Interviewer: The target is a SpoVG family septation protein from Planctomycetota: MIDLTDLRFTSAPPHLRASGLLGWVRFVTLDGLVIDGVGVRRTREGIFALSFPERTSRDGTRHAIVRPVDDRTRREIEDAVFDALDIDPEEVQP

The starting binder is an antibody Fv, numbered sequentially along each chain: VH: EVQLVESGGGLVQPGGSLRLSCAASGYTFSNFALHWVRQAPGKGLEWIGGIYAGEGYTIFSPKFKGRFTISADTSKNTAYLQMNSLRAEDTAVYYCARLNLINYLAYWGQGTLVTVSS VL: DIQMTQSPSSLSASVGDRVTITCRASSSSSNSEYHWYQQKPGKAPKLLIYSASRLGSGVPSRFSGSRSGTDFTLTISSLQPEDFATYYCQQYDLSSDLSTFGQGTKVEIK

A model of the two together, with the target as the first chain:
């Protein structure tokens, strides 16, 4: 289980919320790294997922700024974040 | 345990002002919006507005914009409803409630009664 | 300018009855969420159904919700003594953050 502290949620403006981007989370890892700008998304089917921050290079290629090392780690981070946001585990992507 | 406790209700004369408080505990205050909903005696629920305390972002039902304001003090985990120019039709139980991320009111306080009597 | 119209405004039913309450949204906004709440006399409302059909935490499975266009239905499959209450639908418009409650449906013992 990933240990995340100091989790903060910032709501997105209405037009982004309507498109499925509910807001962003910021949290602190056990090793003291602040991770910010992690998007909280919900699909039309009601499934929640995190969207890790990226930058776009001049040629349009997207590059992660920070991301989970693998799917197991992604799920652990999502479990911790969504538990703190009072989201039912059954509504989180597998 | 998430708890919301309203206070500040009471008797006030028409034209008067009153500030209601909603003390929140059991969760990270700035992570969820707090909304105010009122219910006149024998009547239905009426949404007033809400605030995300961290950003200070507020939203109001068009019906209440101008007479009521919503604010928060994150150091006290408390949201406020300032009501001005009160009228008899503002007599109601006032609830605060915490909005979940998909915009339903998961947790409610017990309510505080405001009576506007001439 | 969203209005939520509930019907009926009240109904009488017996324990064990199947109860159906409907709510109609005046606007066909695709960017809205719809919820149902239960309220007993002297108590704060309690969430029953969110996102039209998903059960709230701790809500018995005899409650269900469904949607057809702008029509929303709350069903209690077998009414229990603790279900005599007033029920409210709510629309939350994600594009404006505005919310509206229906006027309520009182379910009474026959």
């Amino acid at each position: 289980m990933i240990d995340l502290t100091d989790l903060r949620f910032t709501s997105a403006p209405p037009h982004l919320r309507a498109s499925g981007l509910l807001g962003w989370v910021r949290f602190v890892t056990l090793d003291g790294l602040v991770i910010d700008g992690v998007g909280v998304r919900r699909t039309r089917e009601g499934i929640f997922a995190l969207s890790f921050p990226e930058r776009t290079s001049r040629d349009g290629t997207r590059h992660a700024i920070v991301r989970p090392v693998d799917d197991r780690t992604r799920r652990e981070i999502e479990d911790a974040v969504f538990d703190a946001l009072d989201i039912d585990p059954e509504e989180v992507q597998p | 345990e998430v708890q919301l406790v309203e206070s500040g209700g009471g008797l006030v004369q028409p034209g008067g002002s009153l500030r209601l408080s909603c003390a929140a505990s059991g969760y990270t205050f700035s992570n969820f919006a707090l909304h105010w909903v009122r219910q006149a005696p024998g009547k239905g629920l009426e949404w007033i507005g809400g605030i995300y305390a961290g950003e200070g972002y507020t939203i109001f039902s068009p019906k209440f914009k101008g007479r009521f304001t919503i604010s928060a003090d994150t150091s006290k985990n408390t949201a406020y409803l300032q009501m001005n120019s009160l009228r008899a039709e503002d007599t109601a139980v006032y609830y605060c409630a915490r909005l979940n991320l998909i915009n339903y009111l998961a947790y409610w306080g017990q309510g505080t009664l405001v009576t506007v009597s001439s | 300018d969203i209005q939520m119209t509930q019907s009926p405004s009240s109904l009488s039913a017996s324990v064990g009855d199947r109860v159906t309450i409907t709510c109609r949204a005046s606007s066909s906004s695709s960017n809205s969420e719809y919820h149902w709440y239960q309220q007993k006399p002297g108590k704060a409302p309690k969430l029953l159904i969110y996102s039209a059909s998903r059960l709230g935490s701790g809500v018995p499975s005899r409650f269900s919700g469904s949607r057809s266009g702008t029509d929303f239905t709350l069903t209690i499959s077998s009414l229990q003594p603790e279900d005599f209450a007033t029920y409210y639908c709510q629309q939350y418009d994600l594009s404006s953050d505005l919310s509206t409650f229906g006027q309520g449906t009182k379910v009474e013992i026959k």

Where do they meet?

Designer: The heavy chain lies along the target's Leu7 to Ser11 stretch, covers its hydrophobic Phe9, Phe48, Leu85 and Ile87, and reaches its Arg17 and Asp86. The light chain meets the target's Ala18, Arg42 and Glu91. All structures and binding outcomes here are computed predictions, not measurements.

Interviewer: Take heavy-chain glutamate 55 to serine with tyrosine 107 to asparagine.

Designer: The glutamate rests on target Thr10 and hydrogen-bonds to the Ser11 backbone, while the tyrosine grazes target Asp86. Predicted affinity decreases sharply. Neither replacement keeps a steady contact, and heavy-chain Asn31 loses its bond to target Leu7. The shorter side chains probably cannot reach.

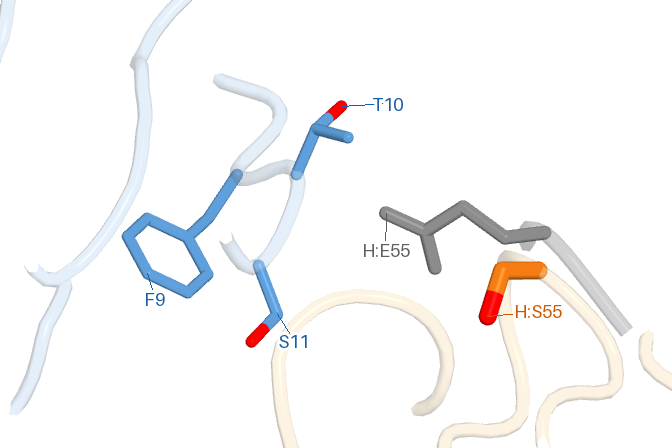
Heavy-chain glutamate 55 (gray) to serine (orange), with target Phe9, Thr10 and Ser11 (blue). Only one of the repeated predictions is pictured each time, with dashes for its possible hydrogen bonds; the text goes by what most predictions agree on, which may be fewer bonds.

Interviewer: What about heavy-chain asparagine 31 to tyrosine?

Designer: The asparagine bonds to the target backbone at Leu7 and Phe9 and lies against Arg8 and Phe9. The swap is expected to hurt. Tyrosine adds contact with target Leu85 but gives up the Phe9 bond, and the extra packing may not cover that loss plus the cost of accommodating its hydroxyl.

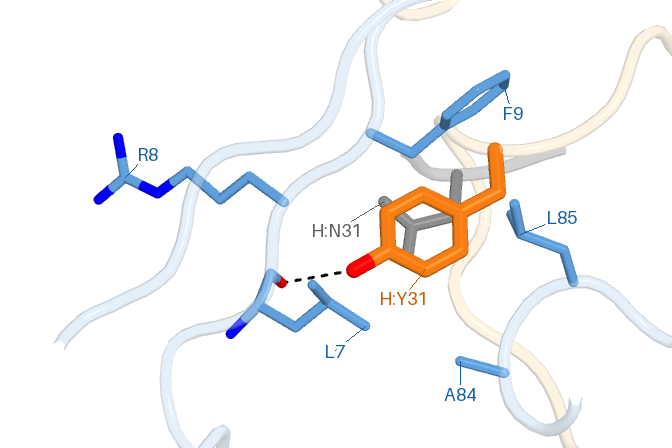
Heavy-chain asparagine 31 to tyrosine, with target Leu7, Phe9 and Leu85.

Interviewer: And light-chain serine 51 to aspartate with aspartate 97 to methionine?

Designer: The serine hydrogen-bonds to target Arg42, and the original aspartate brushes target Pro14 and Arg17. This design comes out behind in the prediction. It gains a salt bridge to Arg42 and packing on Pro14, but heavy-chain Tyr52 slips off target Ser11, which may offset those gains.

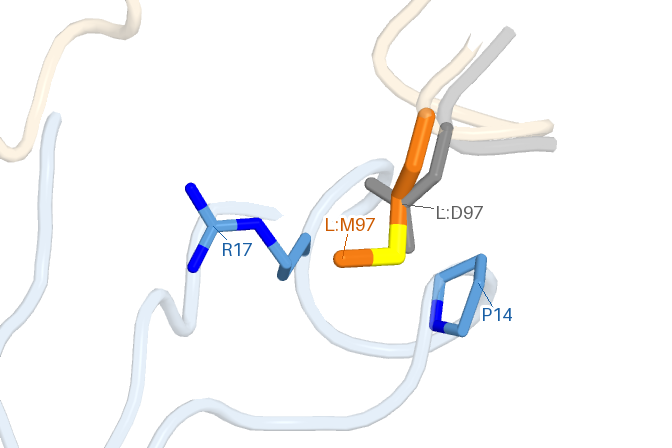
Light-chain aspartate 97 to methionine, with target Pro14 and Arg17.

Interviewer: How does light-chain asparagine 31 to serine fare?

Designer: That asparagine sits against target Ala18. Predicted affinity is essentially unchanged, so the starting antibody remains the working design. Serine hardly reaches Ala18, suggesting that this contact contributes little. Heavy-chain Glu55 also loses its bond to target Ser11 without evident cost.

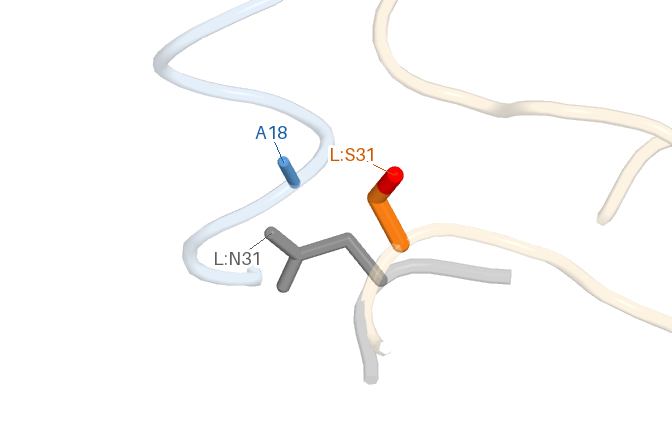
Light-chain asparagine 31 to serine, with target Ala18.

Interviewer: Light-chain serine 95 to methionine?

Designer: The serine only skims target Pro14 and Ala18. The modelled interface deteriorates badly. Methionine settles against target His15 and Ala18, so the contacts do not explain the decline.

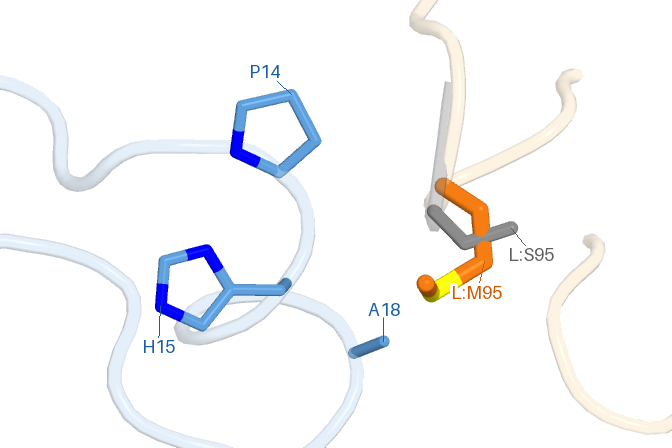
Light-chain serine 95 to methionine, with target Pro14, His15 and Ala18.

Interviewer: Consider heavy-chain asparagine 100 to aspartate with light-chain serine 96 to aspartate.

Designer: The asparagine lightly touches target Leu85 and Asp86, and the serine grazes target Pro14. This is expected to be a much weaker binder. No reliable binding arrangement emerges. Repulsion from target Asp86 is a plausible cause, though either swap could be responsible.

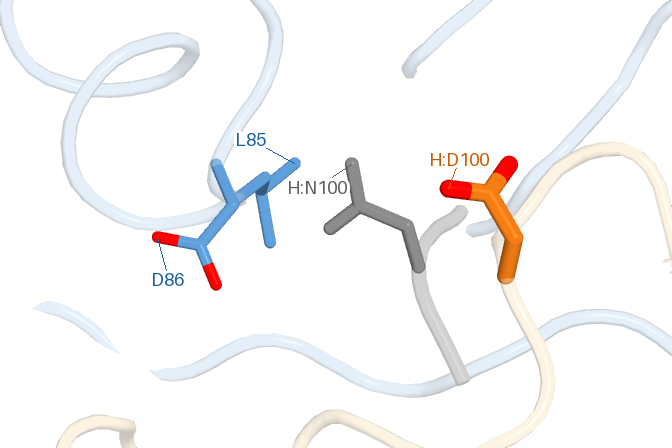
Heavy-chain asparagine 100 to aspartate, with target Leu85 and Asp86.

Interviewer: What of heavy-chain tyrosine 52 to tryptophan with tyrosine 57 to phenylalanine?

Designer: The first tyrosine leans on target Ser11, and the second just reaches target Pro14. Predicted affinity decreases. Tryptophan scarcely meets Ser11, phenylalanine has no lasting contact, and light-chain Arg54 loses its salt bridge to target Glu91. Keeping the rings aromatic apparently does not preserve the fit.

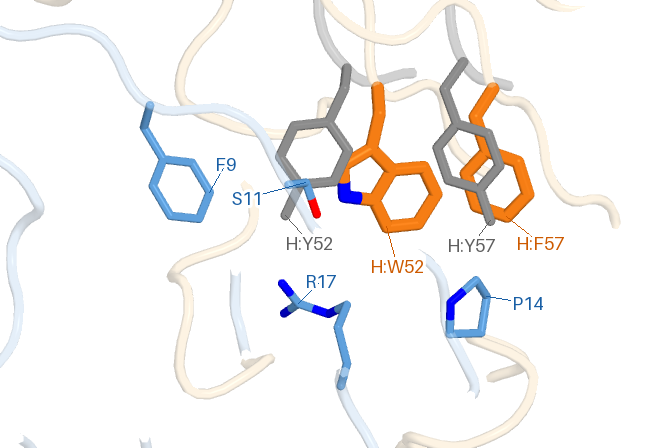
Heavy-chain tyrosine 52 to tryptophan and tyrosine 57 to phenylalanine, with target Ser11 and Pro14.

Interviewer: And heavy-chain tyrosine 52 to phenylalanine with asparagine 100 to tryptophan?

Designer: The tyrosine again starts on target Ser11, with the asparagine at the edge of target Leu85 and Asp86. The pair comes out far behind in the prediction. The antibody cannot be placed with confidence. Tryptophan may be too bulky there, or the missing hydroxyl may matter.

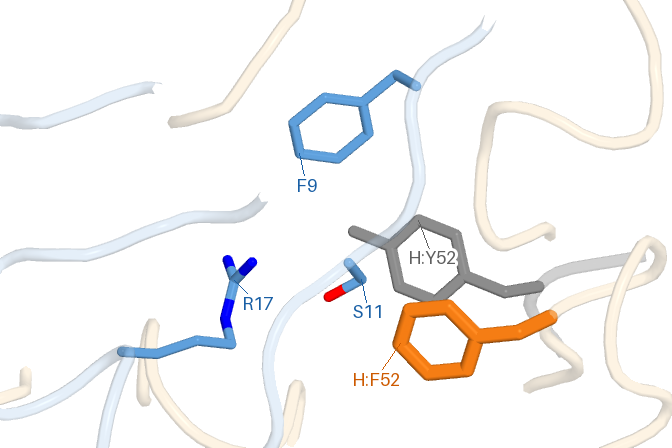
Heavy-chain tyrosine 52 to phenylalanine, overlaid on the working design's pose, with target Phe9, Ser11 and Arg17.

Interviewer: Heavy-chain asparagine 31 to isoleucine with arginine 98 to asparagine?

Designer: The original asparagine holds the target backbone at Leu7 and Phe9, and the arginine forms a salt bridge with target Asp86. These swaps are expected to hurt greatly. The complex becomes uncertain, perhaps because both polar anchors disappear together.

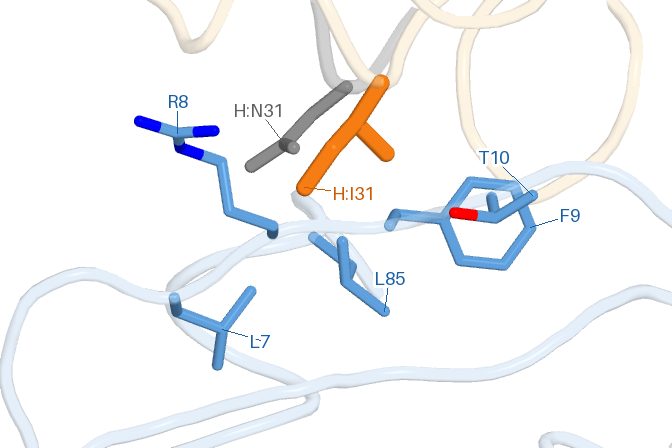
Heavy-chain asparagine 31 to isoleucine, overlaid on the working design's pose, with target Leu7, Arg8 and Phe9.

Interviewer: How about heavy-chain phenylalanine 32 to leucine with isoleucine 102 to threonine?

Designer: The phenylalanine covers target Leu85, and the isoleucine lies against target Arg42 and Phe48. The modelled interface deteriorates. Threonine keeps both neighbours, but leucine only brushes Leu85, and light-chain Arg54 loses its salt bridge to target Glu91. Losing the ring may matter, though its effect is not isolated.

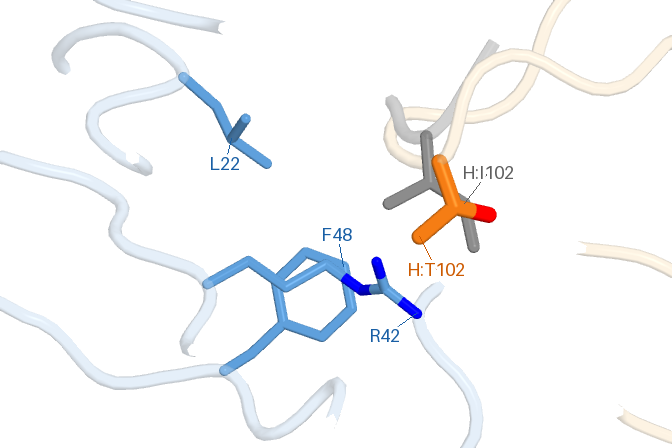
Heavy-chain isoleucine 102 to threonine, with target Leu22, Arg42 and Phe48.

Interviewer: Take heavy-chain phenylalanine 32 to tyrosine with light-chain aspartate 97 to glycine.

Designer: The ring rests on target Leu85, while the aspartate skims target Pro14 and Arg17. Predicted affinity decreases steeply, and there is no dependable structure to inspect. A hydroxyl beside a hydrophobic residue could be costly, as could a loop loosened by glycine.

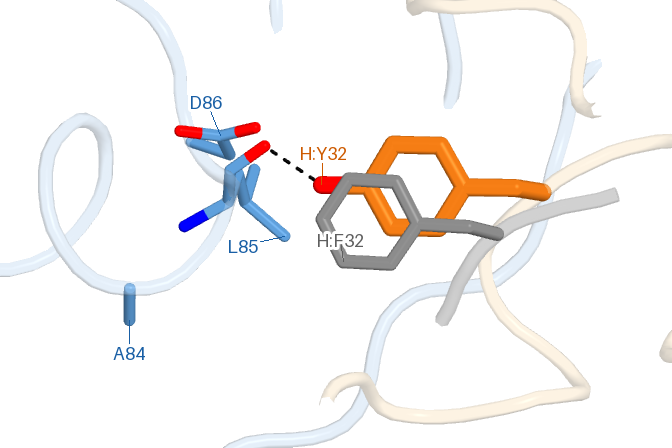
Heavy-chain phenylalanine 32 to tyrosine, with target Ala84, Leu85 and Asp86.

Interviewer: What about heavy-chain glycine 54 to glutamine?

Designer: The glycine makes no steady contact with the target. The modelled interface improves, and this becomes the working design. Glutamine lies against target Arg8 and hydrogen-bonds to the Phe9 backbone. Its length probably lets the amide reach a free backbone group on that strand.

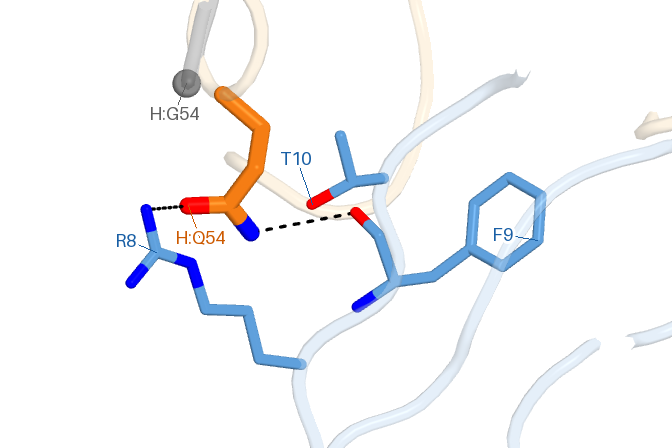
Heavy-chain glycine 54 to glutamine, with target Arg8, Phe9 and Thr10.

Interviewer: From there, heavy-chain asparagine 31 to arginine?

Designer: The asparagine still bonds to the backbone of target Leu7 and Phe9. This design is expected to be a far weaker binder. Its placement is unreliable, but a long, positive side chain plausibly sits poorly between target Arg8 and the hydrophobic residues nearby.

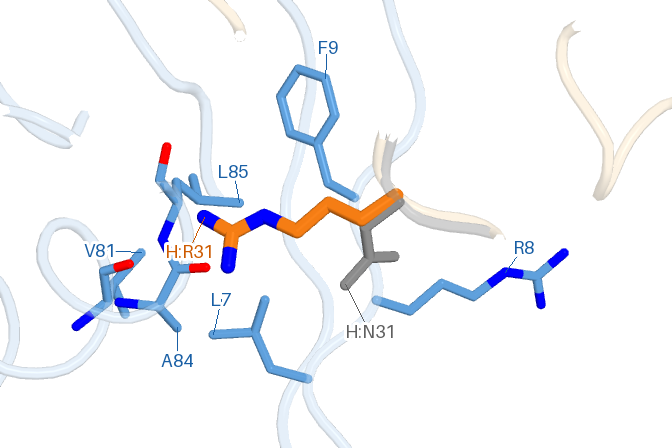
Heavy-chain asparagine 31 to arginine, overlaid on the working design's pose, with target Arg8, Phe9 and Leu85.

Interviewer: And heavy-chain asparagine 31 to phenylalanine with isoleucine 102 to serine?

Designer: The asparagine has those same backbone bonds, and the isoleucine rests on target Arg42 and Phe48. Predicted affinity increases, so both swaps join the working design. Phenylalanine gives up the bonds and nestles among target Leu7, Arg8, Phe9, Ala84 and Leu85, while serine hydrogen-bonds to target Arg42 and Glu91. Heavy-chain Tyr52, Tyr57 and Leu101 gain packing, and light-chain Arg54 no longer sits near the like charge of target Arg42.

A ring without tyrosine's hydroxyl may suit the largely nonpolar patch, and a small polar residue the charged one. Neither swap can take the credit alone.

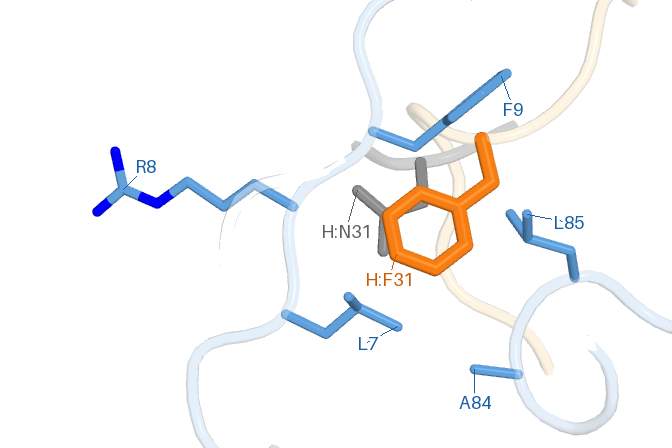
Heavy-chain asparagine 31 to phenylalanine, with target Leu7, Arg8, Phe9, Ala84 and Leu85.

Interviewer: Consider heavy-chain phenylalanine 31 to asparagine with light-chain glutamate 33 to serine.

Designer: The phenylalanine occupies that patch, and the glutamate forms a salt bridge with target Arg42. The design comes out well behind in the prediction. Asparagine recovers its backbone bonds but covers less surface. The new serine has no steady contact, and heavy-chain Ser102 also lets go of Arg42. Both sites probably contribute, outweighing new light-chain contacts with target Asp88 and Glu91.

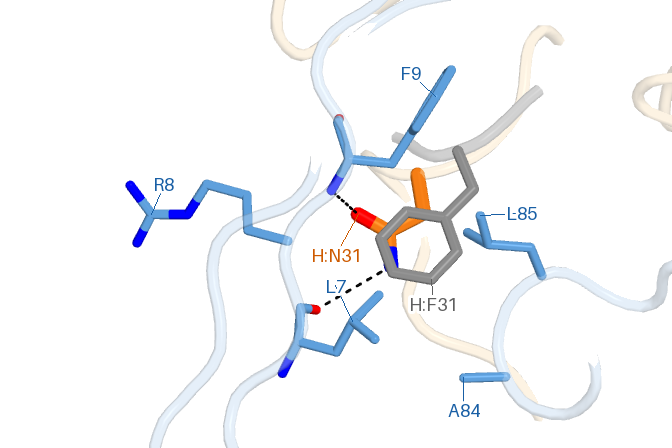
Heavy-chain phenylalanine 31 to asparagine, with target Leu7, Phe9 and Leu85.

Interviewer: Heavy-chain phenylalanine 31 to arginine with leucine 101 to arginine?

Designer: Both touch target Phe9 and Leu85, and the leucine also meets target Phe48 and Ile87. The swaps are expected to hurt severely. No trustworthy complex forms in the prediction, probably because burying charges against this hydrophobic surface is costly.

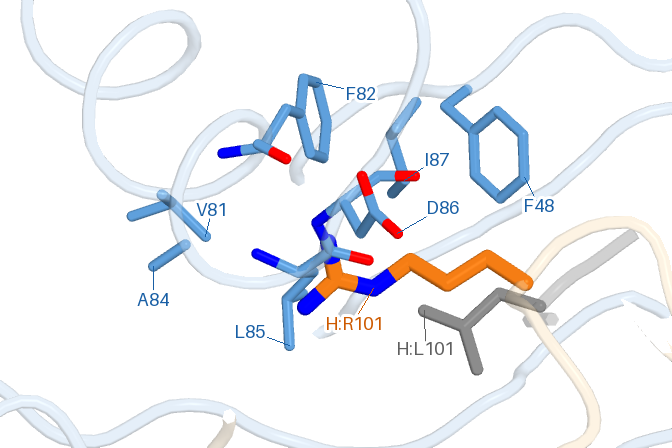
Heavy-chain leucine 101 to arginine, overlaid on the working design's pose, with target Phe48, Leu85 and Ile87.

Interviewer: What of heavy-chain serine 102 to isoleucine with light-chain glutamate 33 to glutamine?

Designer: The serine bonds to target Arg42 and Glu91, and the glutamate pairs with that same arginine. The modelled interface deteriorates markedly. Both replacements make only glancing contacts around Arg42. This suggests that its polar partners matter, although their separate contributions are unknown.

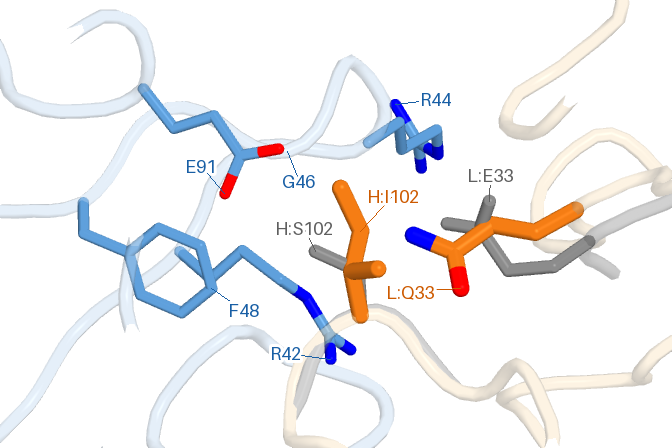
Heavy-chain serine 102 to isoleucine and light-chain glutamate 33 to glutamine, with target Arg42, Arg44, Phe48 and Glu91.

Interviewer: Which design is best overall?

Designer: The one carrying heavy-chain glycine 54 to glutamine, asparagine 31 to phenylalanine and isoleucine 102 to serine. Its interface is confidently modelled, and it is expected to be a much stronger binder than the start. Its sequence is: VH: EVQLVESGGGLVQPGGSLRLSCAASGYTFSFFALHWVRQAPGKGLEWIGGIYAQEGYTIFSPKFKGRFTISADTSKNTAYLQMNSLRAEDTAVYYCARLNLSNYLAYWGQGTLVTVSS VL: DIQMTQSPSSLSASVGDRVTITCRASSSSSNSEYHWYQQKPGKAPKLLIYSASRLGSGVPSRFSGSRSGTDFTLTISSLQPEDFATYYCQQYDLSSDLSTFGQGTKVEIK

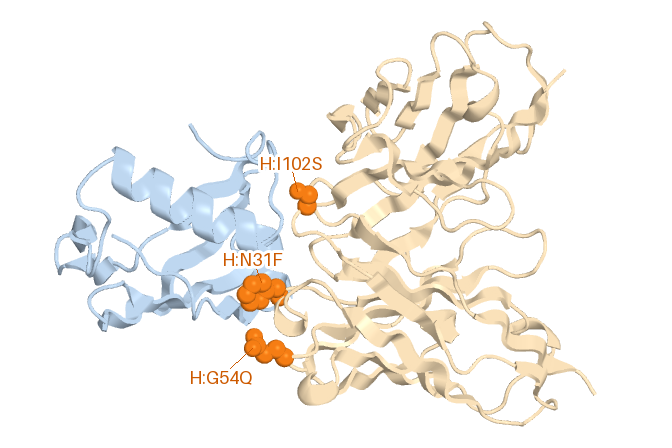
The final complex, with the target pale blue, the binder pale orange and the changed side chains as orange spheres.

Interviewer: So what does this target want from a binder?

Designer: The predictions favor hydrophobic cover over target Phe9, Phe48, Leu85 and Ile87, supplied by heavy-chain Phe31, Phe32 and Leu101. Beside it, they favor polar side chains long enough to reach the target backbone: heavy-chain Gln54 at Phe9, the only gain traced to a single swap, and heavy-chain Glu55 at Ser11, with heavy-chain Tyr52 and Tyr57 packing nearby.

They also favor partners for the target's charges. Target Arg42 takes light-chain Glu33 and the small hydroxyl side chains of light-chain Ser51 and heavy-chain Ser102. That last serine shares target Glu91 with light-chain Tyr50. Heavy-chain Arg98 pairs with target Asp86, and light-chain Asp97 with target Arg17.

They disfavor arginine or tyrosine at heavy-chain 31 and methionine at light-chain 95. Less certainly, since those swaps come in pairs, they argue against charge at heavy-chain 101, an acidic or bulky residue at heavy-chain 100, and removing the salt bridges to target Arg42 and Asp86.